# Supplementary Note: Sequential Variants of a Minibinder to a Phage-Related Protein from Pseudomonas

The target was a phage-related protein from Pseudomonas, possibly one domain of it.

Target sequence: MKFYAQINGNLQTVDEADSGCPDGWIEMKYRRPEDAYTLEYTAQADGTWEITQETLNSKLAPIENDWRDSEMPKAQQNVTAIEYGEEDIPGTAQQWQKYWLALRKWNDTNPDFPDSSKRPVAPS

Starting binder, a 63-residue minibinder: SNAETEARIAAFRERVKQMKSTKEAMRAAGELNNSLGLITEEQQRKIERAVEEYSEARRRARQ

Predicted structure:
Amino acid sequence: MKFYAQINGNLQTVDEADSGCPDGWIEMKYRRPEDAYTLEYTAQADGTWEITQETLNSKLAPIENDWRDSEMPKAQQNVTAIEYGEEDIPGTAQQWQKYWLALRKWNDTNPDFPDSSKRPVAPS
Amino acid sequence: SNAETEARIAAFRERVKQMKSTKEAMRAAGELNNSLGLITEEQQRKIERAVEEYSEARRRARQ
Repeated sequence: MKFYAQINGNLQTVDEADSGCPDGWIEMKYRRPEDAYTLEYTAQADGTWEITQETLNSKLAPIENDWRDSEMPKAQQNVTAIEYGEEDIPGTAQQWQKYWLALRKWNDTNPDFPDSSKRPVAPS
Repeated sequence: SNAETEARIAAFRERVKQMKSTKEAMRAAGELNNSLGLITEEQQRKIERAVEEYSEARRRARQ
């Protein structure tokens, strides 16, 4: 029985069939620890399990990308609606434009990304 | 949502049964896990168990 994981991943696959390590994966030296922090252990290149913020962030990033991609069109639509005289949208067109610009930078080059508590905040 | 996550995991468990190799199952589990983001320990174990069971079935079939 062998244990494989993607580098910096927290998913452990158990191979009973002697299938070999998938290309680009790591053959782990031991099973992922089973304690209160089990999901935070991530596979290192040396075949050990360590708890790192980098790996947690890799799991969070898809969630934040989906959220940003949903929000950006809404911000653009609100700018247009306000400019045409819509009165039911809070804030100014400029505030929504600034929000859109902040969303555009909500990516892996942003030191706050992917922490959802630090997301750009929509005009209210 | 939790319901969407459970549905995707259930679909993965069914798809694993049609796979041609344990390596294919392992790669598919990795792709699913990466796309789901944060999930519960119970949910992650469902994904892991599906691959382990597939690999065990493949070993038994060779005997």

All structures and outcomes below were computed, not measured, so the binding effects are model predictions and experiments might show something different.

## 1. S55G

The S55G change left the binder's predicted hold on the target looser than that of the current lead, here the starting design, and it was not kept. Ser55 sat in helix 3 of the binder. Its side chain hydrogen-bonded to the backbone of target Val14 and Glu16, and it packed against Asp15 and Glu16. Gly55 kept only a faint contact with target Ala17. Glycine has no side chain to offer a hydrogen bond, which probably accounts for much of the loss. Binder Thr22 also lost its hydrogen bond to target Ser19.

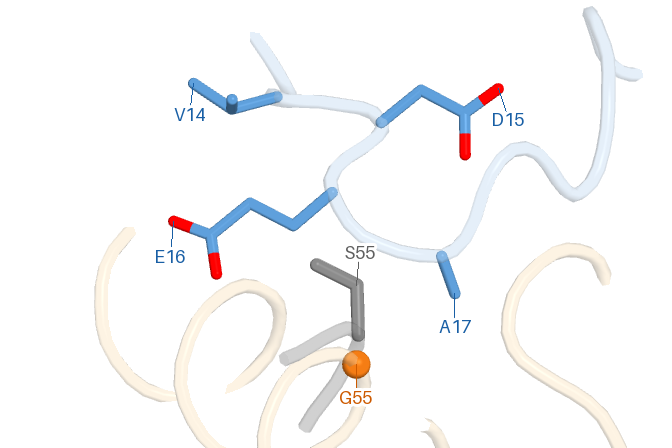
Close-up of S55G, with the old side chain in gray, the new residue in orange and target residues Val14, Asp15, Glu16 and Ala17 in blue. Each close-up shows one of several predicted models, with close polar atoms joined by dashes; the text goes by what most predictions agree on, which may be fewer bonds.

## 2. R27V and G30L

Together, R27V and G30L gave a large predicted decrease in binding against the current lead, which stayed the starting design. Both positions lay in helix 2 of the binder. Arg27 had touched target Pro22 and Trp25 only lightly, and Val27 kept just a light touch on Trp25. Gly30 had brushed Gln6, Leu11 and Trp25, whereas Leu30 packed firmly against Leu11 and Trp25. That nonpolar gain came with losses elsewhere: binder Lys23 no longer packed on target Ser19, Asn34 lost its hydrogen bond to Gln6, and Ile47 left Leu11. The pair was made together, so neither change can be blamed alone.

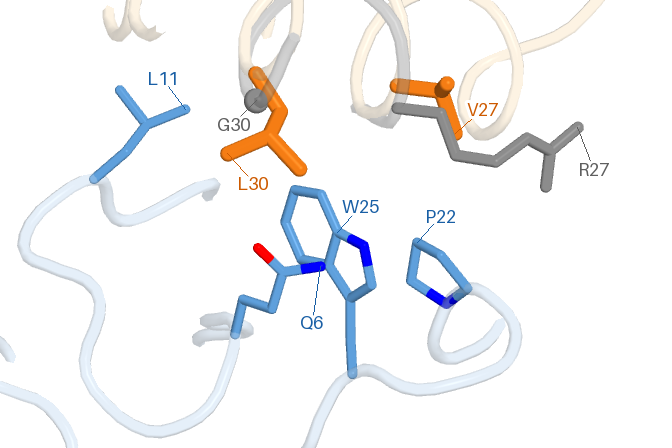
Close-up of G30L and R27V, with target residues Gln6, Leu11, Pro22 and Trp25.

## 3. K23A

Predicted binding strength for the K23A variant was much lower than for the current lead, and the change was dropped. Lys23, in helix 2 of the binder, had packed along target Ser19, Gly20 and Pro22. With Ala23, the model did not settle on a reliable placement, so the new contacts cannot be read. Alanine is much shorter than lysine, and the likeliest reason is that it could not cover the same stretch of target surface.

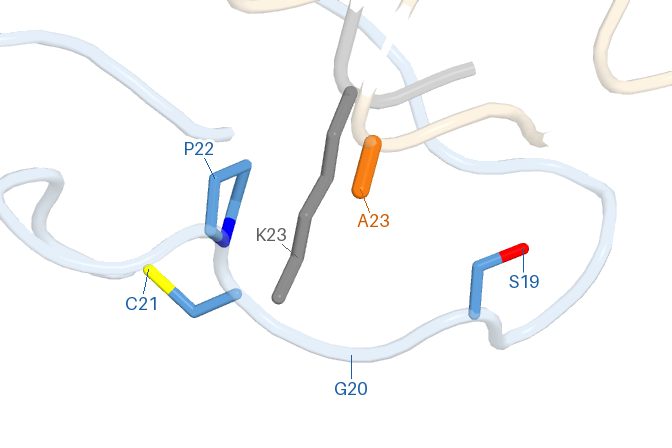
Close-up of K23A, with target residues Ser19, Gly20, Cys21 and Pro22.

## 4. E52F

For the E52F variant, predicted target affinity was lower than for the current lead, so Glu52 was retained. This helix 3 residue packed on target Val14 while lying near Glu16, which carries the same negative charge. Phe52 removed that like-charge pairing and packed on both Val14 and Glu16. Binder Asn33 also gained a hydrogen bond to target Asn10, while Arg59 lost its packing on Ala17. On contacts alone the variant looked no poorer, so they do not explain its lower ranking.

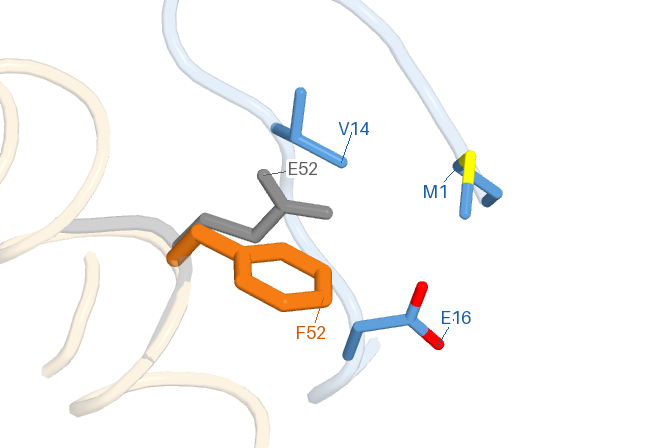
Close-up of E52F, with target residues Met1, Val14 and Glu16.

## 5. A29L

The A29L change was predicted to leave the binder's hold on the target far looser than the current lead's, and it was not adopted. Ala29, in helix 2, had made only slight contact with target Leu11. The Leu29 variant gave no dependable pose, so its contacts cannot be compared with the old ones. Leucine is nonpolar, as alanine is, but considerably larger, and crowding at this close-set position is a plausible cause.

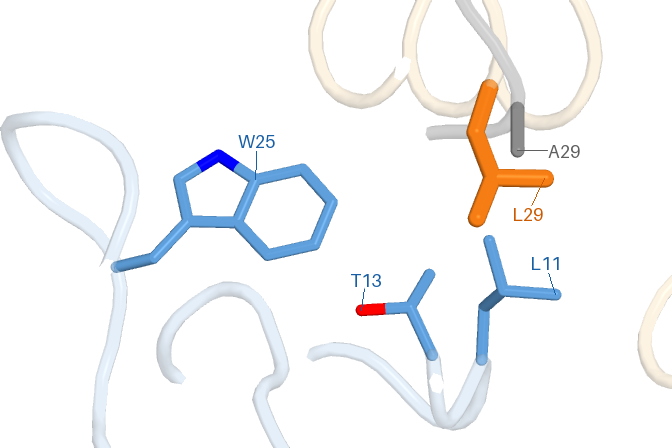
Close-up of A29L, with the variant laid onto the earlier design's pose and target residues Leu11, Thr13 and Trp25.

## 6. T40V and E56M

Made together, T40V and E56M produced a large predicted decrease in binding, and the current lead was unchanged. Thr40 sat in a binder loop, lightly touching target Leu39. Glu56, in helix 3, packed on target Glu16. Both changes replaced a polar side chain with a nonpolar one. The model could not place the variant with confidence, so there were no new contacts to weigh, and the result does not show which change did the harm.

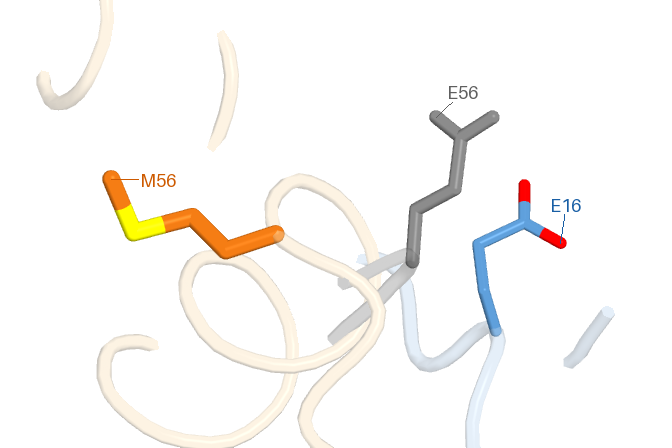
Close-up of E56M, with the variant laid onto the earlier design's pose and target residue Glu16.

## 7. G30R

Predicted binding strength for the G30R variant was far below that of the current lead, which was kept. Gly30, in helix 2 of the binder, came near target Gln6, Leu11 and Trp25 without making much contact. No trustworthy pose emerged for Arg30. Arginine brought both bulk and positive charge to a spot beside the nonpolar Leu11 and Trp25. Either could have been unwelcome there, and this variant does not separate them.

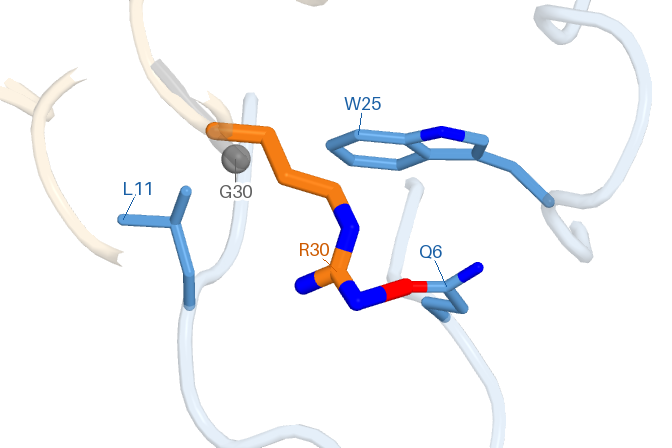
Close-up of G30R, with target residues Gln6, Leu11 and Trp25.

## 8. E52A

The E52A variant had a lower predicted affinity for the target than the current lead, and it was set aside. Glu52 in helix 3 had packed on target Val14 and lain close to the like-charged Glu16. Ala52 removed the negative charge but kept only a slight contact with Val14, and binder Ser55 stopped packing on Asp15. The smaller side chain plainly lost contact. However, Phe52 had kept its packing and also ranked lower, so lost packing cannot be the whole explanation at this position.

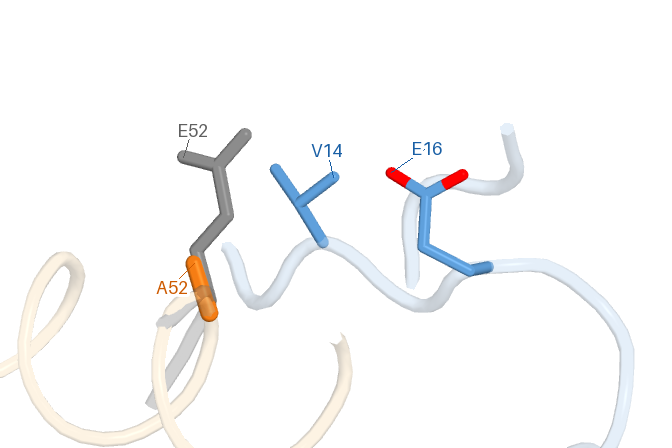
Close-up of E52A, with target residues Val14 and Glu16.

## 9. E41V

The E41V change gave the binder a tighter predicted hold on the target than the current lead had, and the variant became the new lead. Residue 41 lay at the start of the binder's helix 3. Glu41 had packed on target Thr38 and Leu39, and Val41 packed on the same two residues. Elsewhere, binder Ile47 lost its packing on Leu11. With the local contacts unchanged, the likely advantage was that nonpolar valine suits Leu39 better than a charged glutamate does.

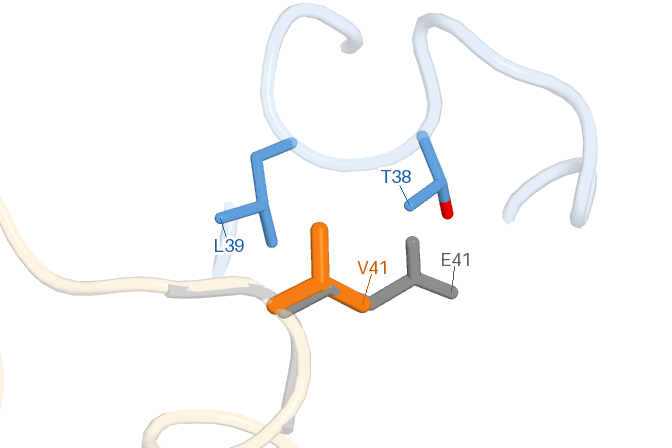
Close-up of E41V, with target residues Thr38 and Leu39.

## 10. N33D and S55N

Combining N33D with S55N led to a large predicted decrease in binding relative to the current lead, and neither change was carried forward. In helix 2, Asn33 had hydrogen-bonded to target Asn10 and packed on Leu11. In helix 3, Ser55 had hydrogen-bonded to the backbone of Val14 and Glu16 while packing on Asp15 and Glu16. The variant had no reliable pose. Asp33 added a negative charge and Asn55 a larger polar side chain, but their separate effects are unknown.

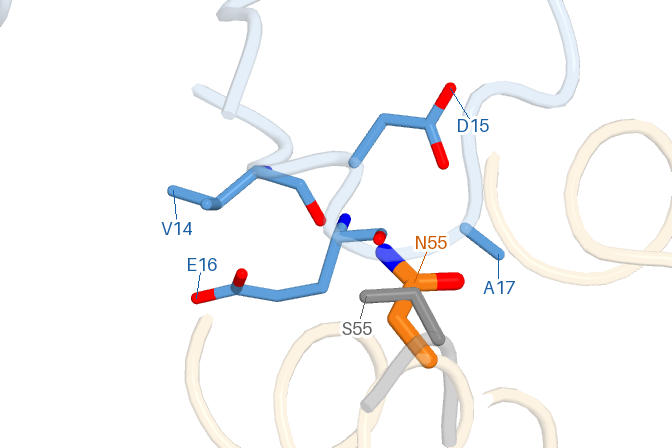
Close-up of S55N, with the variant laid onto the earlier design's pose and target residues Val14, Asp15, Glu16 and Ala17.

## 11. K23A

K23A was made again, now in the lead carrying Val41, and its predicted binding strength was again much lower than the current lead's. Lys23 was retained. It had packed on target Ser19 and Gly20, whereas Ala23 only grazed Pro22. Binder Asn34 lost its hydrogen bond to Gln6. Ser55 shifted its backbone hydrogen bonding, losing Val14 and gaining Ala17, and no longer packed on Asp15. Binder Leu38 gained packing on target Ile63. The short alanine probably could not replace the reach of lysine, as in the earlier background.

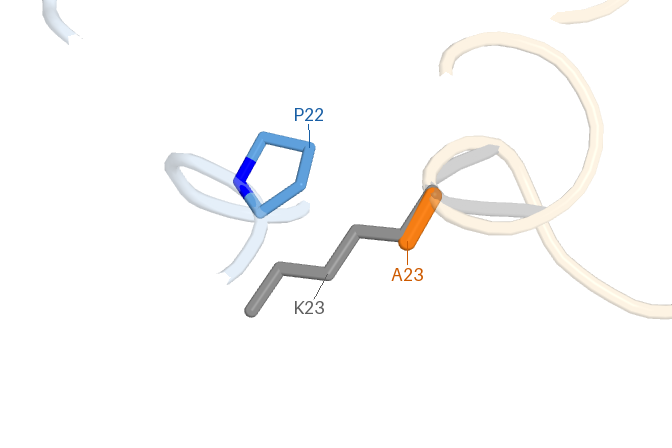
Close-up of K23A, with the old binder laid onto the new pose and target residue Pro22.

## 12. T40M and S55R

With T40M and S55R together, predicted target affinity was far lower than for the current lead, which remained in place. Thr40, in a binder loop, had only skimmed target Leu39. Ser55 held its hydrogen bonds to the backbone of Val14 and Glu16 and packed on Asp15 and Glu16. Arg55 offered positive charge near two acidic target residues, but it was also much larger than serine. The model found no confident placement, and the share of each change cannot be told.

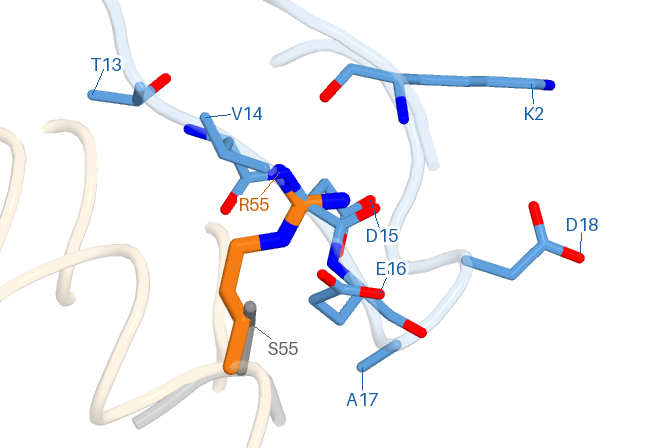
Close-up of S55R, with the variant laid onto the earlier design's pose and target residues Lys2, Thr13, Val14, Asp15, Glu16, Ala17 and Asp18.

## 13. G30Y and R59L

G30Y and R59L together left the binder's predicted hold on the target about as it was, and the current lead was retained. Tyr30, in helix 2, reached much further than Gly30 had. It packed on target Ala5, Gln6, Gly9, Leu11, Thr13 and Trp25, and hydrogen-bonded to the backbone of Gln6 and Leu11. Leu59, in helix 3, packed on Glu16 and Ala17 just as Arg59 had. Binder Ile47 also regained Leu11. Against this, Lys23 lost its packing on Ser19, Asn34 its hydrogen bond to Gln6, and Gln44 its hydrogen bond to Asn10. These losses may have offset the new contacts.

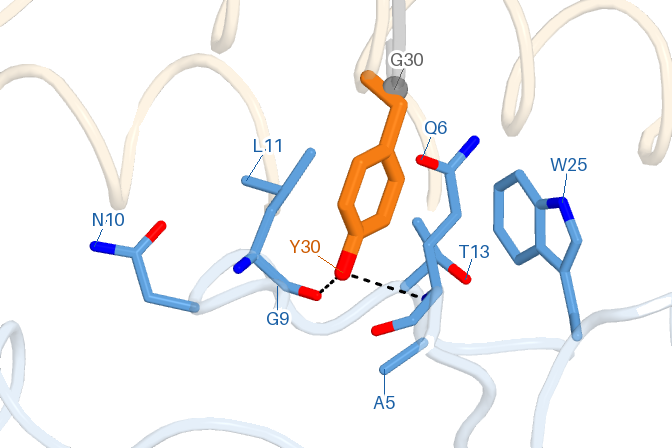
Close-up of G30Y, with target residues Ala5, Gln6, Gly9, Asn10, Leu11, Thr13 and Trp25.

## 14. E48W

The E48W change brought a large predicted decrease in binding, so the current lead kept Glu48. In helix 3, Glu48 had formed a salt bridge with target Arg32, hydrogen-bonded to the backbone of Gln12, and packed on Leu11 and Gln12. Trp48 packed on Thr13 and Val14 instead. Binder Gln44 gained a hydrogen bond to Arg32, but Thr22 lost its hydrogen bond to Ser19, Val51 its packing on Thr13, and Glu52 its packing on Val14. Neutral tryptophan cannot form a salt bridge with arginine, which probably contributed to the loss.

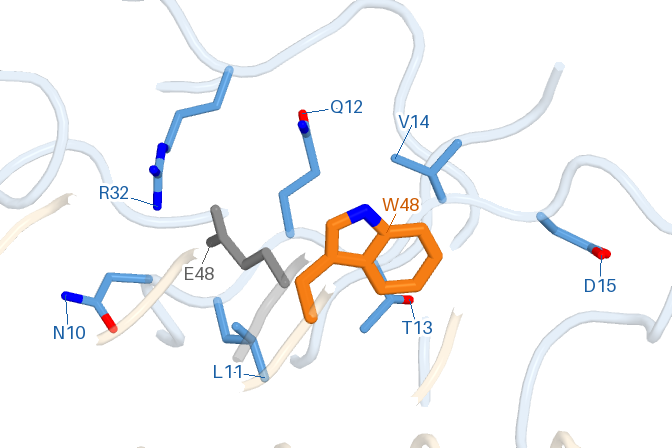
Close-up of E48W, with target residues Asn10, Leu11, Gln12, Thr13, Val14, Asp15 and Arg32.

## 15. A7R and M26I

Predicted binding strength for the variant with A7R and M26I was higher than for the current lead, and both changes were carried forward. Residue 7, in helix 1, had no steady target contact as either alanine or arginine. In helix 2, Ile26 packed on the same target residues as Met26 had: Tyr4, Thr13, Pro22 and Trp25. Binder Gln44 gained a hydrogen bond to Arg32, and Ile47 packed on Leu11. Glu48 exchanged its bond to the Gln12 backbone for one to Gln12 itself and left Leu11, while Lys23 lost Ser19. The contacts do not clearly explain the gain, nor can it be assigned to either change.

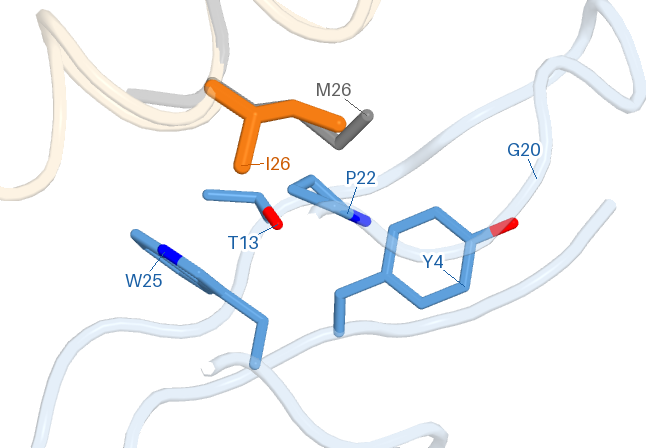
Close-up of M26I, with target residues Tyr4, Thr13, Gly20, Pro22 and Trp25.

## 16. R27V

The R27V variant, with no other change alongside it, had a lower predicted target affinity than the current lead, and Arg27 stayed. In helix 2, both Arg27 and Val27 packed on target Pro22. Elsewhere, Asn33 lost its hydrogen bond to Asn10, Gln44 its hydrogen bond to Arg32, and Ile47 its packing on Leu11. In return, Glu48 regained Leu11 and the Gln12 backbone, and Val51 packed on Thr13. This mixed exchange does not settle why the variant ranked lower.

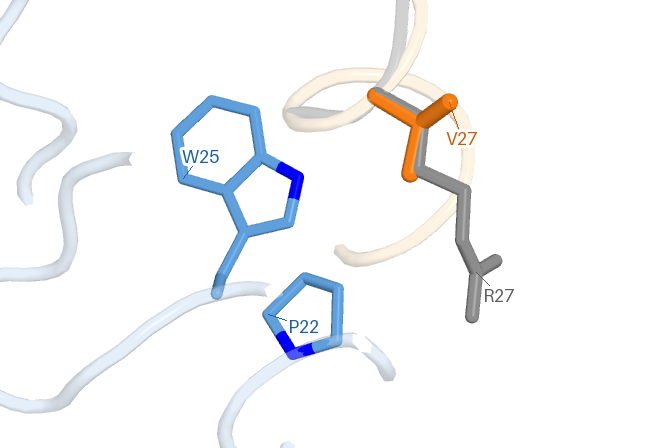
Close-up of R27V, with the old binder laid onto the new pose and target residues Pro22 and Trp25.

## 17. K23Q and S55L

K23Q and S55L, made together, were predicted to leave the binder's hold on the target far looser than the current lead's, and neither was kept. Lys23 had packed on target Gly20 and Pro22 from helix 2. Ser55 had hydrogen-bonded to the backbone of Val14 and Glu16 from helix 3, packing on Asp15 and Glu16. Gln23 was polar but uncharged, and Leu55 could not form side-chain hydrogen bonds. No dependable pose was obtained, so the two effects remain entangled.

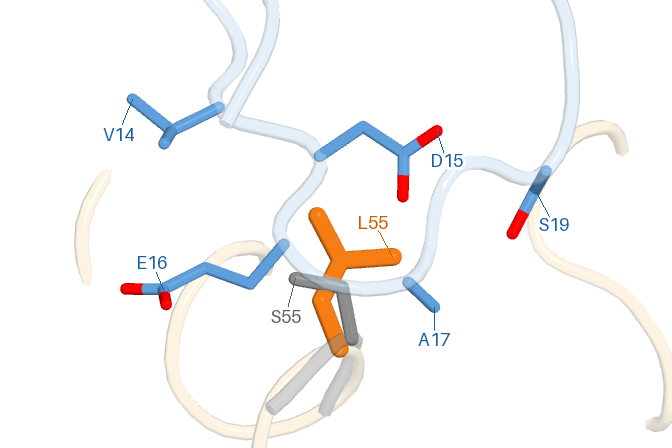
Close-up of S55L, with the variant laid onto the earlier design's pose and target residues Val14, Asp15, Glu16, Ala17 and Ser19.

## The overall best design

The best design was the lead carrying E41V, A7R and M26I. Its predicted binding was far stronger than that of the starting design, and its interface was modelled with confidence.

Final binder: SNAETERRIAAFRERVKQMKSTKEAIRAAGELNNSLGLITVEQQRKIERAVEEYSEARRRARQ

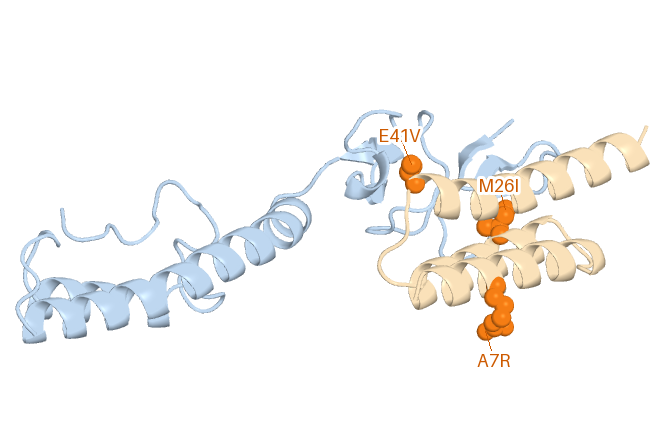
The whole final complex, with the target in pale blue, the binder in pale orange and the side chains that differ from the start shown as orange spheres.

## What this target wants from a binder

The predictions favored a binder whose helices 2 and 3 carry the interface, with a different kind of side chain suited to each part of the target.

In helix 2, position 23 called for a long side chain: lysine packed near Gly20 and Pro22, and alanine was far worse in both backgrounds tried. Glutamine there was tested only alongside S55L, so its own effect is unknown. Position 26 suited a nonpolar residue against Tyr4, Thr13, Pro22 and Trp25. Isoleucine served well, though its gain came together with A7R. Arginine was preferred to valine at position 27, for reasons the contacts left open.

In helix 3, nonpolar valine at position 41 was favored beside Leu39. Glutamate at position 48 paired with the basic Arg31 or Arg32, and tryptophan there was much worse. Glutamate was also favored at position 52 over both alanine and phenylalanine, despite the nearby Glu16. At position 55, a small side chain able to hydrogen-bond to the backbone of Val14 and Glu16 seemed best. Glycine alone ranked lower, while asparagine, arginine and leucine failed only in combinations.

The predictions advised against leucine at position 29 and arginine at position 30. Tyrosine at position 30 was tolerated when paired with R59L, so bulk alone may not be the problem there. The evidence on positions 33, 40 and 56 came only from paired changes and remains tentative. More broadly, new contacts did not guarantee a better prediction: a change had to add its contacts without disturbing those already in place.